Target, a helix-turn-helix transcriptional regulator from Eubacteriales: MDKNILGKRIKKLREKNNLNQLEFSKILNISNTTLSQYEAGNRTPNDEIKEKVADYFNVSVDYLLGRTENSNSEAGYSRISNSLYVSNLPKEAIKQIEDYIEFVKQKYSSD
Starting binder, an 89-residue helical minibinder: SEEVTEEEEEEAISVILRVAKAQRELNRAIVEYLEAGIVESVEEAMRERLEIIRKLLRKFRKNPKLGEEFSSYRKGLKRIEKKLEEVLQ

Structure prediction before any mutation:
Amino acid sequence: MDKNILGKRIKKLREKNNLNQLEFSKILNISNTTLSQYEAGNRTPNDEIKEKVADYFNVSVDYLLGRTENSNSEAGYSRISNSLYVSNLPKEAIKQIEDYIEFVKQKYSSD
Amino acid sequence: SEEVTEEEEEEAISVILRVAKAQRELNRAIVEYLEAGIVESVEEAMRERLEIIRKLLRKFRKNPKLGEEFSSYRKGLKRIEKKLEEVLQ
Repeated sequence: MDKNILGKRIKKLREKNNLNQLEFSKILNISNTTLSQYEAGNRTPNDEIKEKVADYFNVSVDYLLGRTENSNSEAGYSRISNSLYVSNLPKEAIKQIEDYIEFVKQKYSSD
Repeated sequence: SEEVTEEEEEEAISVILRVAKAQRELNRAIVEYLEAGIVESVEEAMRERLEIIRKLLRKFRKNPKLGEEFSSYRKGLKRIEKKLEEVLQ
């Protein structure tokens, strides 16, 4: 059983975005020890910290709290938007962009 | 001193936060342009993302002690830079 969905989602998002605990604690303006405690489930972040994490990674607070399984904050295109911010474009979005650019190149090619 | 000063660190964090905000806004715009079929705007937004990342990477190169302090973050930016370059040419 996952005892700490919030802390595990913070850790997962941080690692996917190439941030170590020390770096992210500085970005959040908290101590490294405090962030470690949040991720381990030994301490619960307040609403301000939850909002900062959600905003930084462009996910909903509901996602962080385990109220939803998708990280989307909006319907429709939100999966792409939520996945694109801060660090990497997901491979699916990159492929879609590459395919779209290639389609337009073929349509307007002068050579 | 070989250590990053508190002022240098605070400035770097401020820039990191502004870059994160700009990247989020550009990513949202890219999705909207893709859905509208406005391909030239997709390319322009992706090139703007790339330029912002390159400016931040240059800041780390000009202050290597700061780049070491944020080494994982900096390496992540290099990965995004490479991916955007692949997509754009």

The target is mostly helical, and regulators of this family typically bind DNA. The binder's first helix does most of the work at the site. Its Glu9 forms a salt bridge with the target's Lys26, Ile13 also rests on Lys26, Ile16 on Ile27, and Leu17 and Ala20 on Tyr56. Further along, Arg24 reaches Asp55 and Asn58, Val31 meets Tyr77 and Ile80, and Leu34 meets Ile97. Val39, in helix 2, lies on Tyr100. At the other edge, Phe70 to Tyr73 line up with the target's Asn18 to Lys26. No binding has been measured here: structures and outcomes alike are computed. Each mutant below carries two swaps and is compared with the running best, which at first is the starting binder.

What happens when isoleucine 13 to tyrosine and arginine 24 to asparagine, both in helix 1, are made together?
Prediction: the mutant is far inferior by the score, and the running best stays. Ile13 had lain against Lys26, while Arg24's side chain hydrogen-bonded to the backbone of Asp55. With both swaps the model finds no binding pose it trusts. Tyrosine is much bulkier than isoleucine, which may crowd the Lys26 contact, but the pair cannot be separated here.

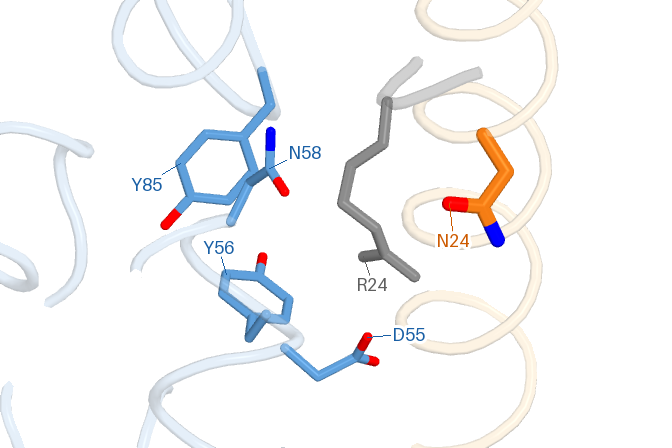
Arginine 24 to asparagine, laid onto the earlier design's pose, with the old side chain gray, the new one orange and target residues Asp55, Tyr56, Asn58 and Tyr85 blue. Each close-up shows one of several predicted models, with close polar atoms joined by dashes; the text counts only contacts that most of the models share.

Do serine 72 to asparagine and isoleucine 80 to leucine, both in helix 4, improve the starting binder?
Prediction: they are expected to hurt, so the binder is left unchanged. Ser72's side chain had hydrogen-bonded to Asn20 of the target, and that bond goes; its backbone bond to Glu23 survives. Position 80 has no steady target contact before or after. The larger asparagine probably fits less well beside Asn20.

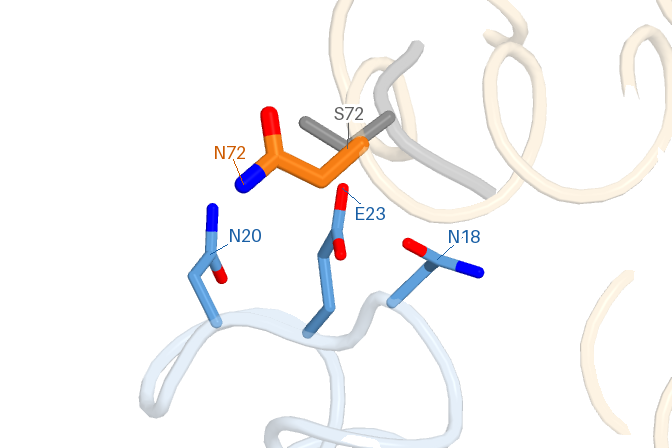
Serine 72 to asparagine, near target residues Asn18, Asn20 and Glu23.

How does the binder take isoleucine 16 to glutamine in helix 1, with glycine 37 to proline in the loop after it?
Prediction: it underperforms in silico by a wide margin, and neither swap is kept. Ile16 had packed on Ile27; Gly37 had touched nothing steadily. Now the complex has no dependable pose. A polar side chain facing Ile27 is a likely cost, though proline's rigidity in the loop could matter as well.

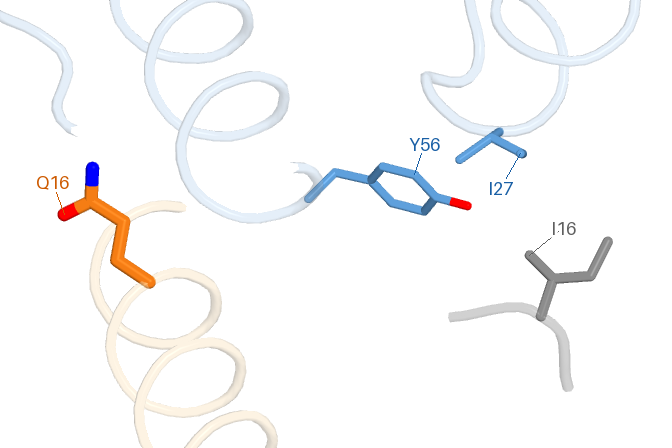
Isoleucine 16 to glutamine, laid onto the earlier design's pose, near target residues Ile27 and Tyr56.

Can alanine 20 to glutamine make up for arginine 24 to glycine, one helical turn away?
Prediction: the mutant is level with the running best by the score, which therefore stays. Gln20 keeps Ala20's packing on Tyr56 and adds a side-chain bond to that residue's backbone. Gly24 gives up the bond to Asp55 and only grazes Asn58. The binder shifts, so Leu26 and Ile30 gain contacts while Phe70 and Arg79 lose theirs. Gains and losses may simply cancel.

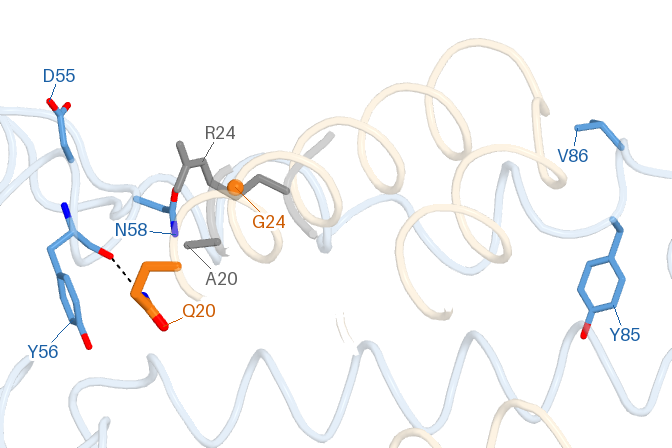
Arginine 24 to glycine and alanine 20 to glutamine, near target residues Asp55, Tyr56, Asn58, Tyr85 and Val86.

Is there a benefit in asparagine 27 to isoleucine, in helix 1, with glycine 37 to methionine in the loop?
Prediction: no, the mutant is far inferior by the score, and the starting binder carries on. Asn27 had made only light contact with Val86 and Leu89, and Gly37 none that held. The model cannot place the new version reliably. Those slight contacts do not explain so large a drop.

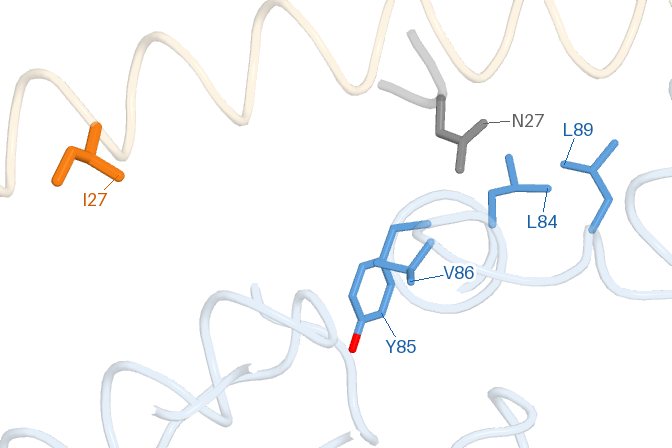
Asparagine 27 to isoleucine, laid onto the earlier design's pose, near target residues Leu84, Tyr85, Val86 and Leu89.

What do glutamine 23 to lysine and arginine 24 to tyrosine, neighbors in helix 1, do together?
Prediction: they are expected to hurt badly, and both are dropped. Gln23 had just brushed Val86, whereas Arg24 had bonded to Asp55's backbone and packed on Asp55 and Asn58. No trustworthy pose remains. Tyrosine's stiff ring may be a poor stand-in for a flexible arginine, but lysine 23 could share the blame.

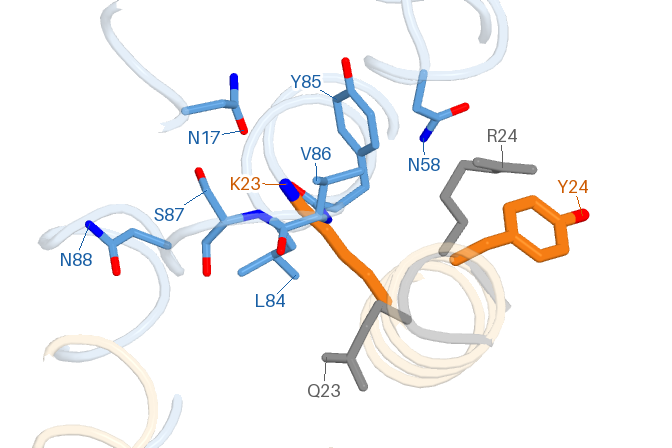
Arginine 24 to tyrosine and glutamine 23 to lysine, laid onto the earlier design's pose, near target residues including Asn58, Tyr85, Val86 and Asn88.

Does helix 1 accept isoleucine 13 to threonine along with glutamate 35 to valine?
Prediction: this mutant, too, falls far short in silico, leaving the running best in place. Ile13 had packed on Lys26, and Glu35 had no lasting contact with the target. The predicted complex loses its definition. Threonine is smaller and more polar than isoleucine, so it probably covers the carbon chain of Lys26 less well.

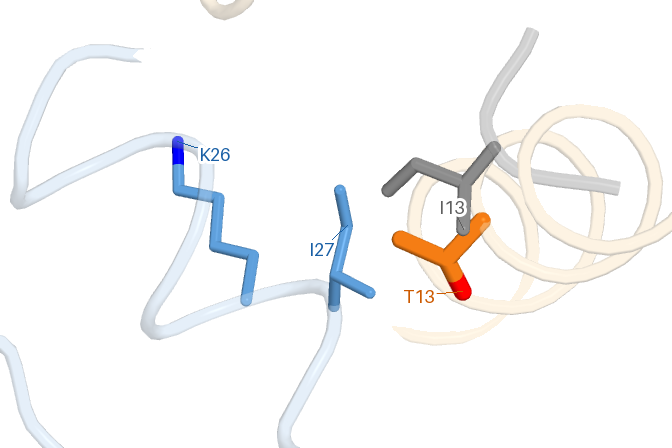
Isoleucine 13 to threonine, near target residues Lys26 and Ile27.

What if arginine 24 to asparagine comes instead with isoleucine 38 to methionine, in the loop between helices 1 and 2?
Prediction: the mutant is superior by the score and becomes the running best. Asn24's side chain bonds to the backbone of Tyr56, where arginine's had bonded to that of Asp55, and it still packs on Asn58. Residue 38 makes no steady contact either way, and Phe70 loses its packing on Lys26. Asparagine, small and polar, seems to suit this spot, though methionine 38 may contribute.

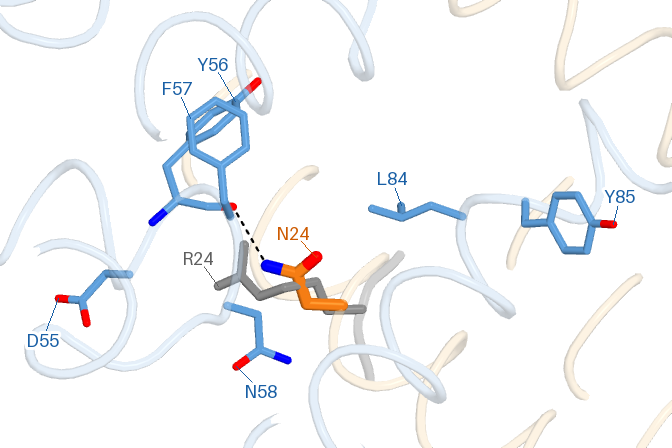
Arginine 24 to asparagine, near target residues Asp55, Tyr56, Phe57, Asn58, Leu84 and Tyr85.

On this new background, how do leucine 17 to aspartate in helix 1 and methionine 46 to tryptophan in helix 2 fare?
Prediction: they are expected to hurt severely, and the running best keeps its leucine and methionine. Leu17 had packed on Tyr56; Met46 had lightly touched Ile97. Afterwards no pose can be relied on. Aspartate puts a negative charge where a greasy side chain had met an aromatic ring, a probable penalty, while tryptophan's share is unknown.

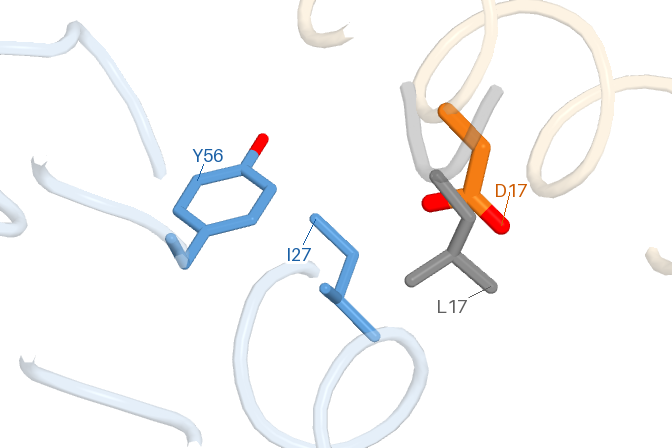
Leucine 17 to aspartate, near target residues Ile27 and Tyr56.

Can the charges be rearranged with isoleucine 16 to glutamate in helix 1 and glutamate 69 to arginine in helix 3?
Prediction: the mutant is far inferior by the score and is set aside. Ile16 had packed on Ile27, and Glu69 had formed a salt bridge with Lys26. The model offers no convincing complex in their place. Glutamate brings charge to a greasy contact and arginine faces a lysine of like charge, so either swap could plausibly do harm.

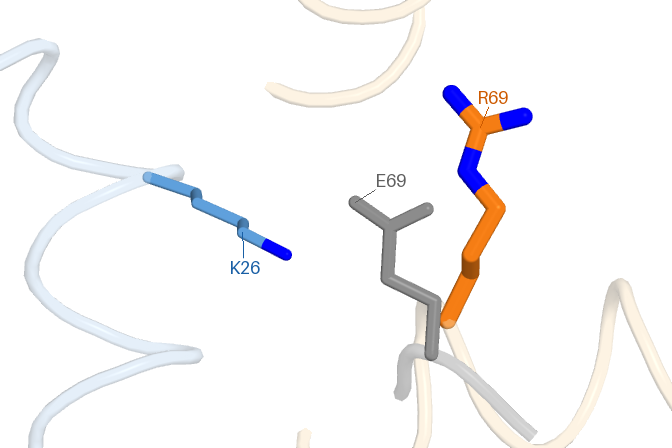
Glutamate 69 to arginine, laid onto the earlier design's pose, near target residue Lys26.

Does it matter if valine 39, in helix 2, turns to tyrosine while tyrosine 73, in helix 4, turns to phenylalanine?
Prediction: hardly; the mutant is on a par with the running best, which is retained. Phe73 keeps every listed contact: packing on Leu19 and backbone bonds to Asn18 and Glu23. Tyr39 stays on Tyr100 but leaves Ile101 and Val104, and Gly37's backbone bond to Tyr100 disappears. At 73 the aromatic ring seems to matter more than the hydroxyl.

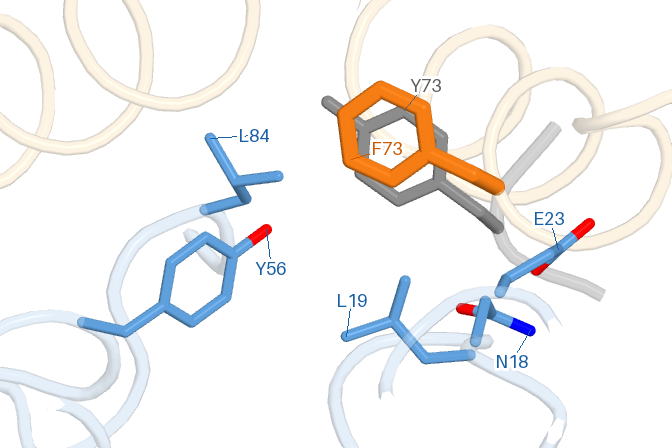
Tyrosine 73 to phenylalanine, near target residues Asn18, Leu19, Glu23, Tyr56 and Leu84.

How much can be trimmed with isoleucine 16 to valine in helix 1 and tyrosine 73 to valine in helix 4?
Prediction: not this much, as the mutant underperforms heavily in silico and the running best stands. Ile16 had packed on Ile27, and Tyr73 on Leu19. The pose is no longer credible. Both replacements are smaller, so lost packing is a reasonable inference, with no way to divide it between them.

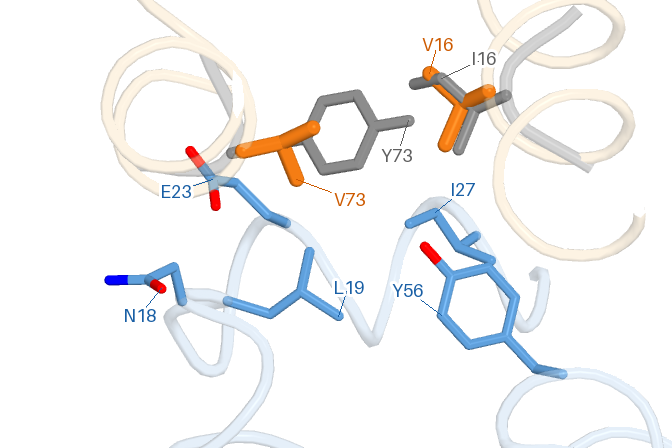
Tyrosine 73 to valine and isoleucine 16 to valine, laid onto the earlier design's pose, near target residues Asn18, Leu19, Glu23, Ile27 and Tyr56.

What follows from asparagine 24 back to arginine, with serine 72 to asparagine tried again?
Prediction: the mutant is inferior by the score, so asparagine 24 and serine 72 both remain. Arg24 recovers the bond to Asp55's backbone and even adds a salt bridge with Asp55. Asn72 keeps its backbone bond to Glu23 but loses the packing on Asn20. The pose moves and Gly37's bond to Tyr100 goes. Evidently the extra salt bridge does not make up for the rest.

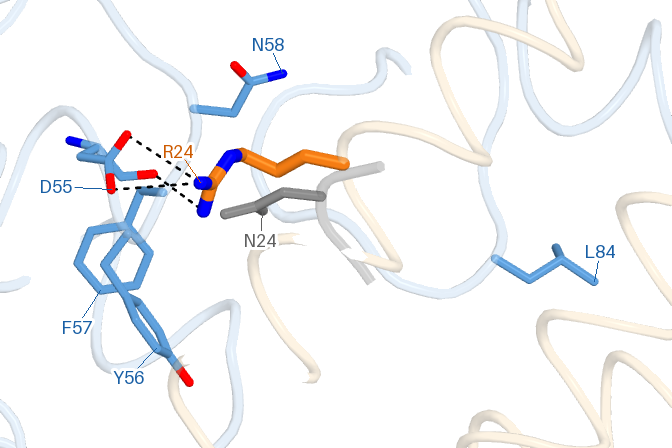
Asparagine 24 to arginine, near target residues Asp55, Tyr56, Phe57, Asn58 and Leu84.

Are arginine 28 to asparagine, in helix 1, and arginine 79 to methionine, in helix 4, safe changes at the rim?
Prediction: they are expected to hurt, and the arginines stay. Both had only light contacts, Arg28 with Asn58 and Ile80, Arg79 with Asn18. Asn28 still grazes Asn58, and Met79 grazes Phe103 instead. As the pose shifts, Leu34 gains Ile80, but Val39 loses Val104 and Gly37 its bond to Tyr100. The local contacts are too weak to explain the result.

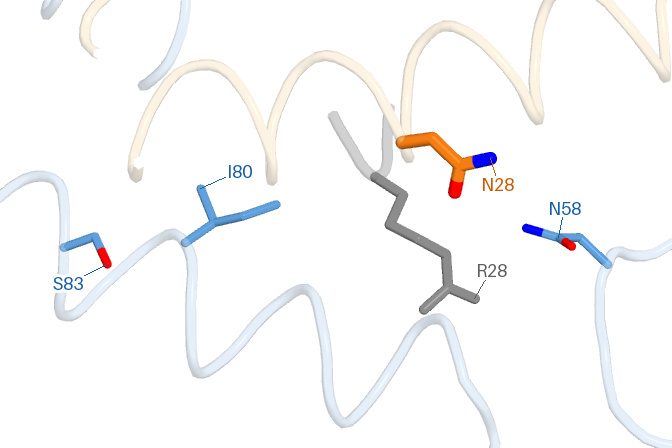
Arginine 28 to asparagine, near target residues Asn58, Ile80 and Ser83.

What is the effect of glutamate 9 to tyrosine in helix 1 with valine 87 to lysine in helix 4?
Prediction: the effect is strongly unfavorable in silico, and neither swap survives. Glu9 had held Lys26 in a salt bridge, and Val87 had lightly touched Ile94, Ile97 and Glu98. The model then fails to settle on a pose. Tyrosine cannot replace glutamate's negative charge, a likely loss, but lysine beside two isoleucines may also cost something.

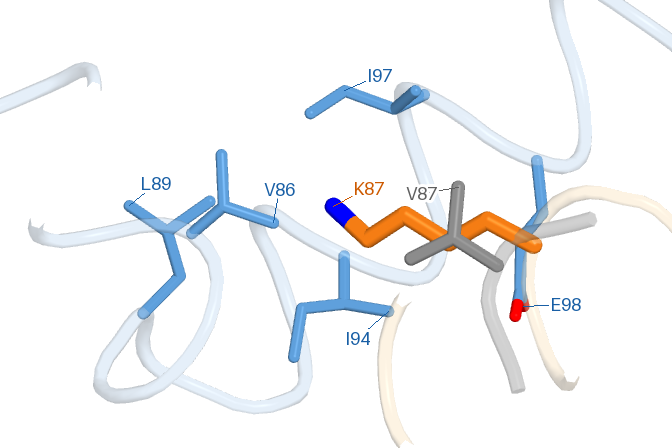
Valine 87 to lysine, laid onto the earlier design's pose, near target residues Val86, Leu89, Ile94, Ile97 and Glu98.

Would glutamate 9 to valine do better, paired with asparagine 27 to alanine in the same helix?
Prediction: measured against the running best, it is still inferior by the score, and that design holds. Val9 barely reaches Lys26 and has no charge for a salt bridge. Ala27 loses Asn27's packing on Leu84 and merely brushes Tyr77. Ile30 gains Tyr100 in the shifted pose, while Val39 leaves it. The lost charge pairing probably counts, alongside the smaller side chain at 27.

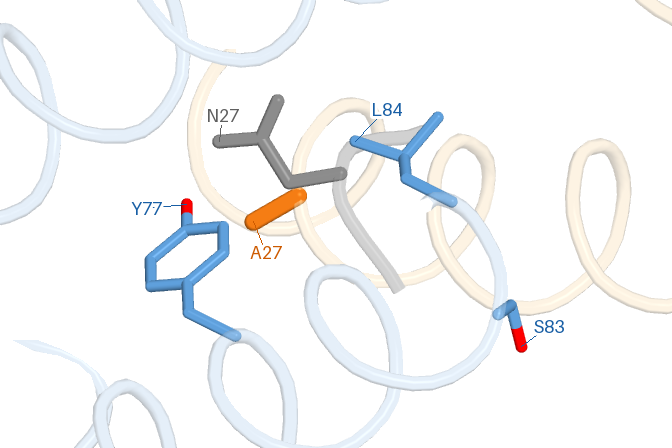
Asparagine 27 to alanine, near target residues Tyr77, Ser83 and Leu84.

Can larger greasy side chains help, with isoleucine 16 to methionine in helix 1 and valine 87 to phenylalanine in helix 4?
Prediction: the mutant underperforms in silico, so isoleucine and valine are kept. Met16 still packs on Ile27, but Phe87 has no steady contact where valine had lightly touched Ile94, Ile97 and Glu98. The pose shifts, Phe70 regains Lys26 and Val39 loses Tyr100. Phenylalanine may be too big for its place, though methionine is not cleared.

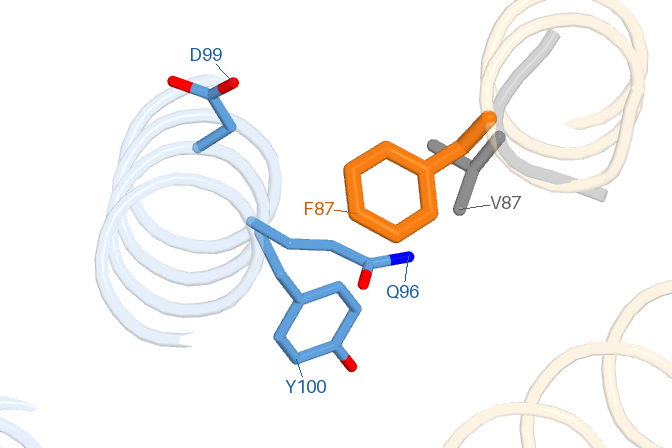
Valine 87 to phenylalanine, with the old binder laid onto the new pose, near target residues Gln96, Asp99 and Tyr100.

What do leucine 17 to tryptophan, in helix 1, and glutamate 69 to leucine, in helix 3, bring?
Prediction: the mutant outperforms in silico and takes over as the running best. Leu17 had packed on Tyr56 alone; Trp17 covers Ile27, Lys52, Asp55 and Tyr56, and its side chain bonds to Ile27's backbone. Leu69 gives up the salt bridge with Lys26 but still packs on it. Asn27 gains a bond to Tyr100, while Val39 moves from Tyr100 to Leu89. Tryptophan's broad aromatic surface is a likely source of the gain, though leucine 69 is not ruled out.

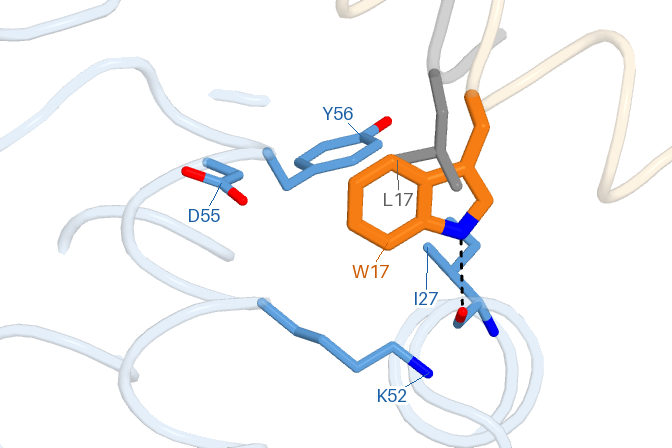
Leucine 17 to tryptophan, near target residues Ile27, Lys52, Asp55 and Tyr56.

How does this design respond to methionine 46 to lysine, in helix 2, and serine 71 to proline, at the start of helix 4?
Prediction: it is expected to suffer greatly, and the swaps are rejected. Met46 had packed on Tyr100, and Lys46 packs on Tyr108 instead. Ser71's backbone had bonded to Glu23; Pro71 only packs there. The pose shifts, costing Glu9 its packing on Lys26 and Asn27 its bond to Tyr100. Proline lacks the backbone N–H of other residues, which fits the lost bond, but lysine may add to the harm.

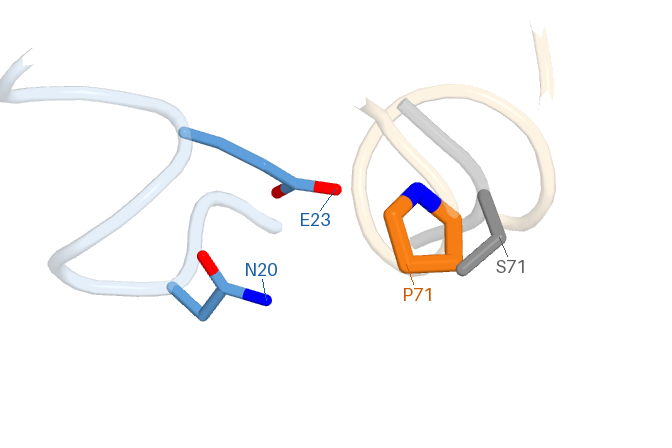
Serine 71 to proline, with the old binder laid onto the new pose, near target residues Asn20 and Glu23.

The overall best is therefore the design with tryptophan 17, asparagine 24, methionine 38 and leucine 69. It is far superior to the starting binder by the score, and its modelled interface is confident: SEEVTEEEEEEAISVIWRVAKAQNELNRAIVEYLEAGMVESVEEAMRERLEIIRKLLRKFRKNPKLGELFSSYRKGLKRIEKKLEEVLQ

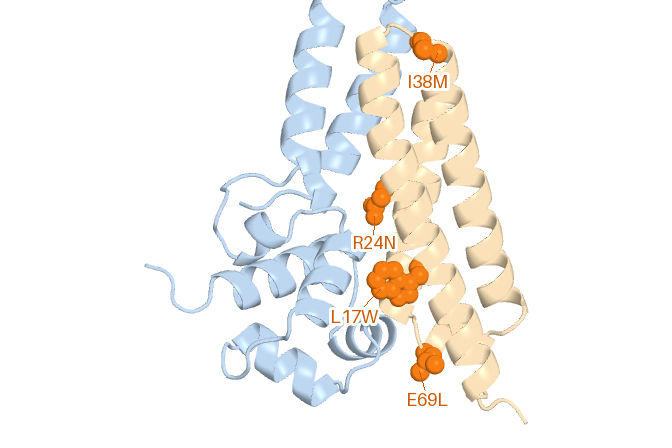
The whole final complex, with the target pale blue, the binder pale orange and the side chains that differ from the start as orange spheres.

What does this target want from a binder? The predictions favor a greasy stripe along helix 1. Position 16 faces Ile27 and is best left as isoleucine: valine, glutamine and glutamate all come with large losses and methionine with a plain one, though always beside a second swap. Position 13 covers Lys26, and both tyrosine and threonine there accompany large losses. Position 17 favors a broad aromatic side chain across Ile27 and Tyr56, and a negative charge there looks unwise.

Lys26 favors a negative partner at position 9, where tyrosine and valine both coincide with losses. Leucine at 69 is compatible with the best design, whereas arginine there appears in a failed pair. Position 24 seems to want something small and polar. Asparagine sits in both improved designs, glycine breaks even beside glutamine 20, and tyrosine and a return to arginine go with losses. Asparagine 24 also appears in one poor pair, beside tyrosine 13, so it cannot rescue every partner.

At the Asn18 to Glu23 edge, the predictions favor serine at 71 and 72 and an aromatic ring at 73. Asparagine 72 is in two inferior pairs, and phenylalanine 73 in an even one. Toward Tyr100 and Ile97, positions 30, 34, 46 and 87 supply greasy contacts in the final model; lysine at 46 or 87 goes with large losses, as does tryptophan at 46. Finally, glycine 37 is best left alone, since proline and methionine there both belong to failed pairs, although their partners may be to blame.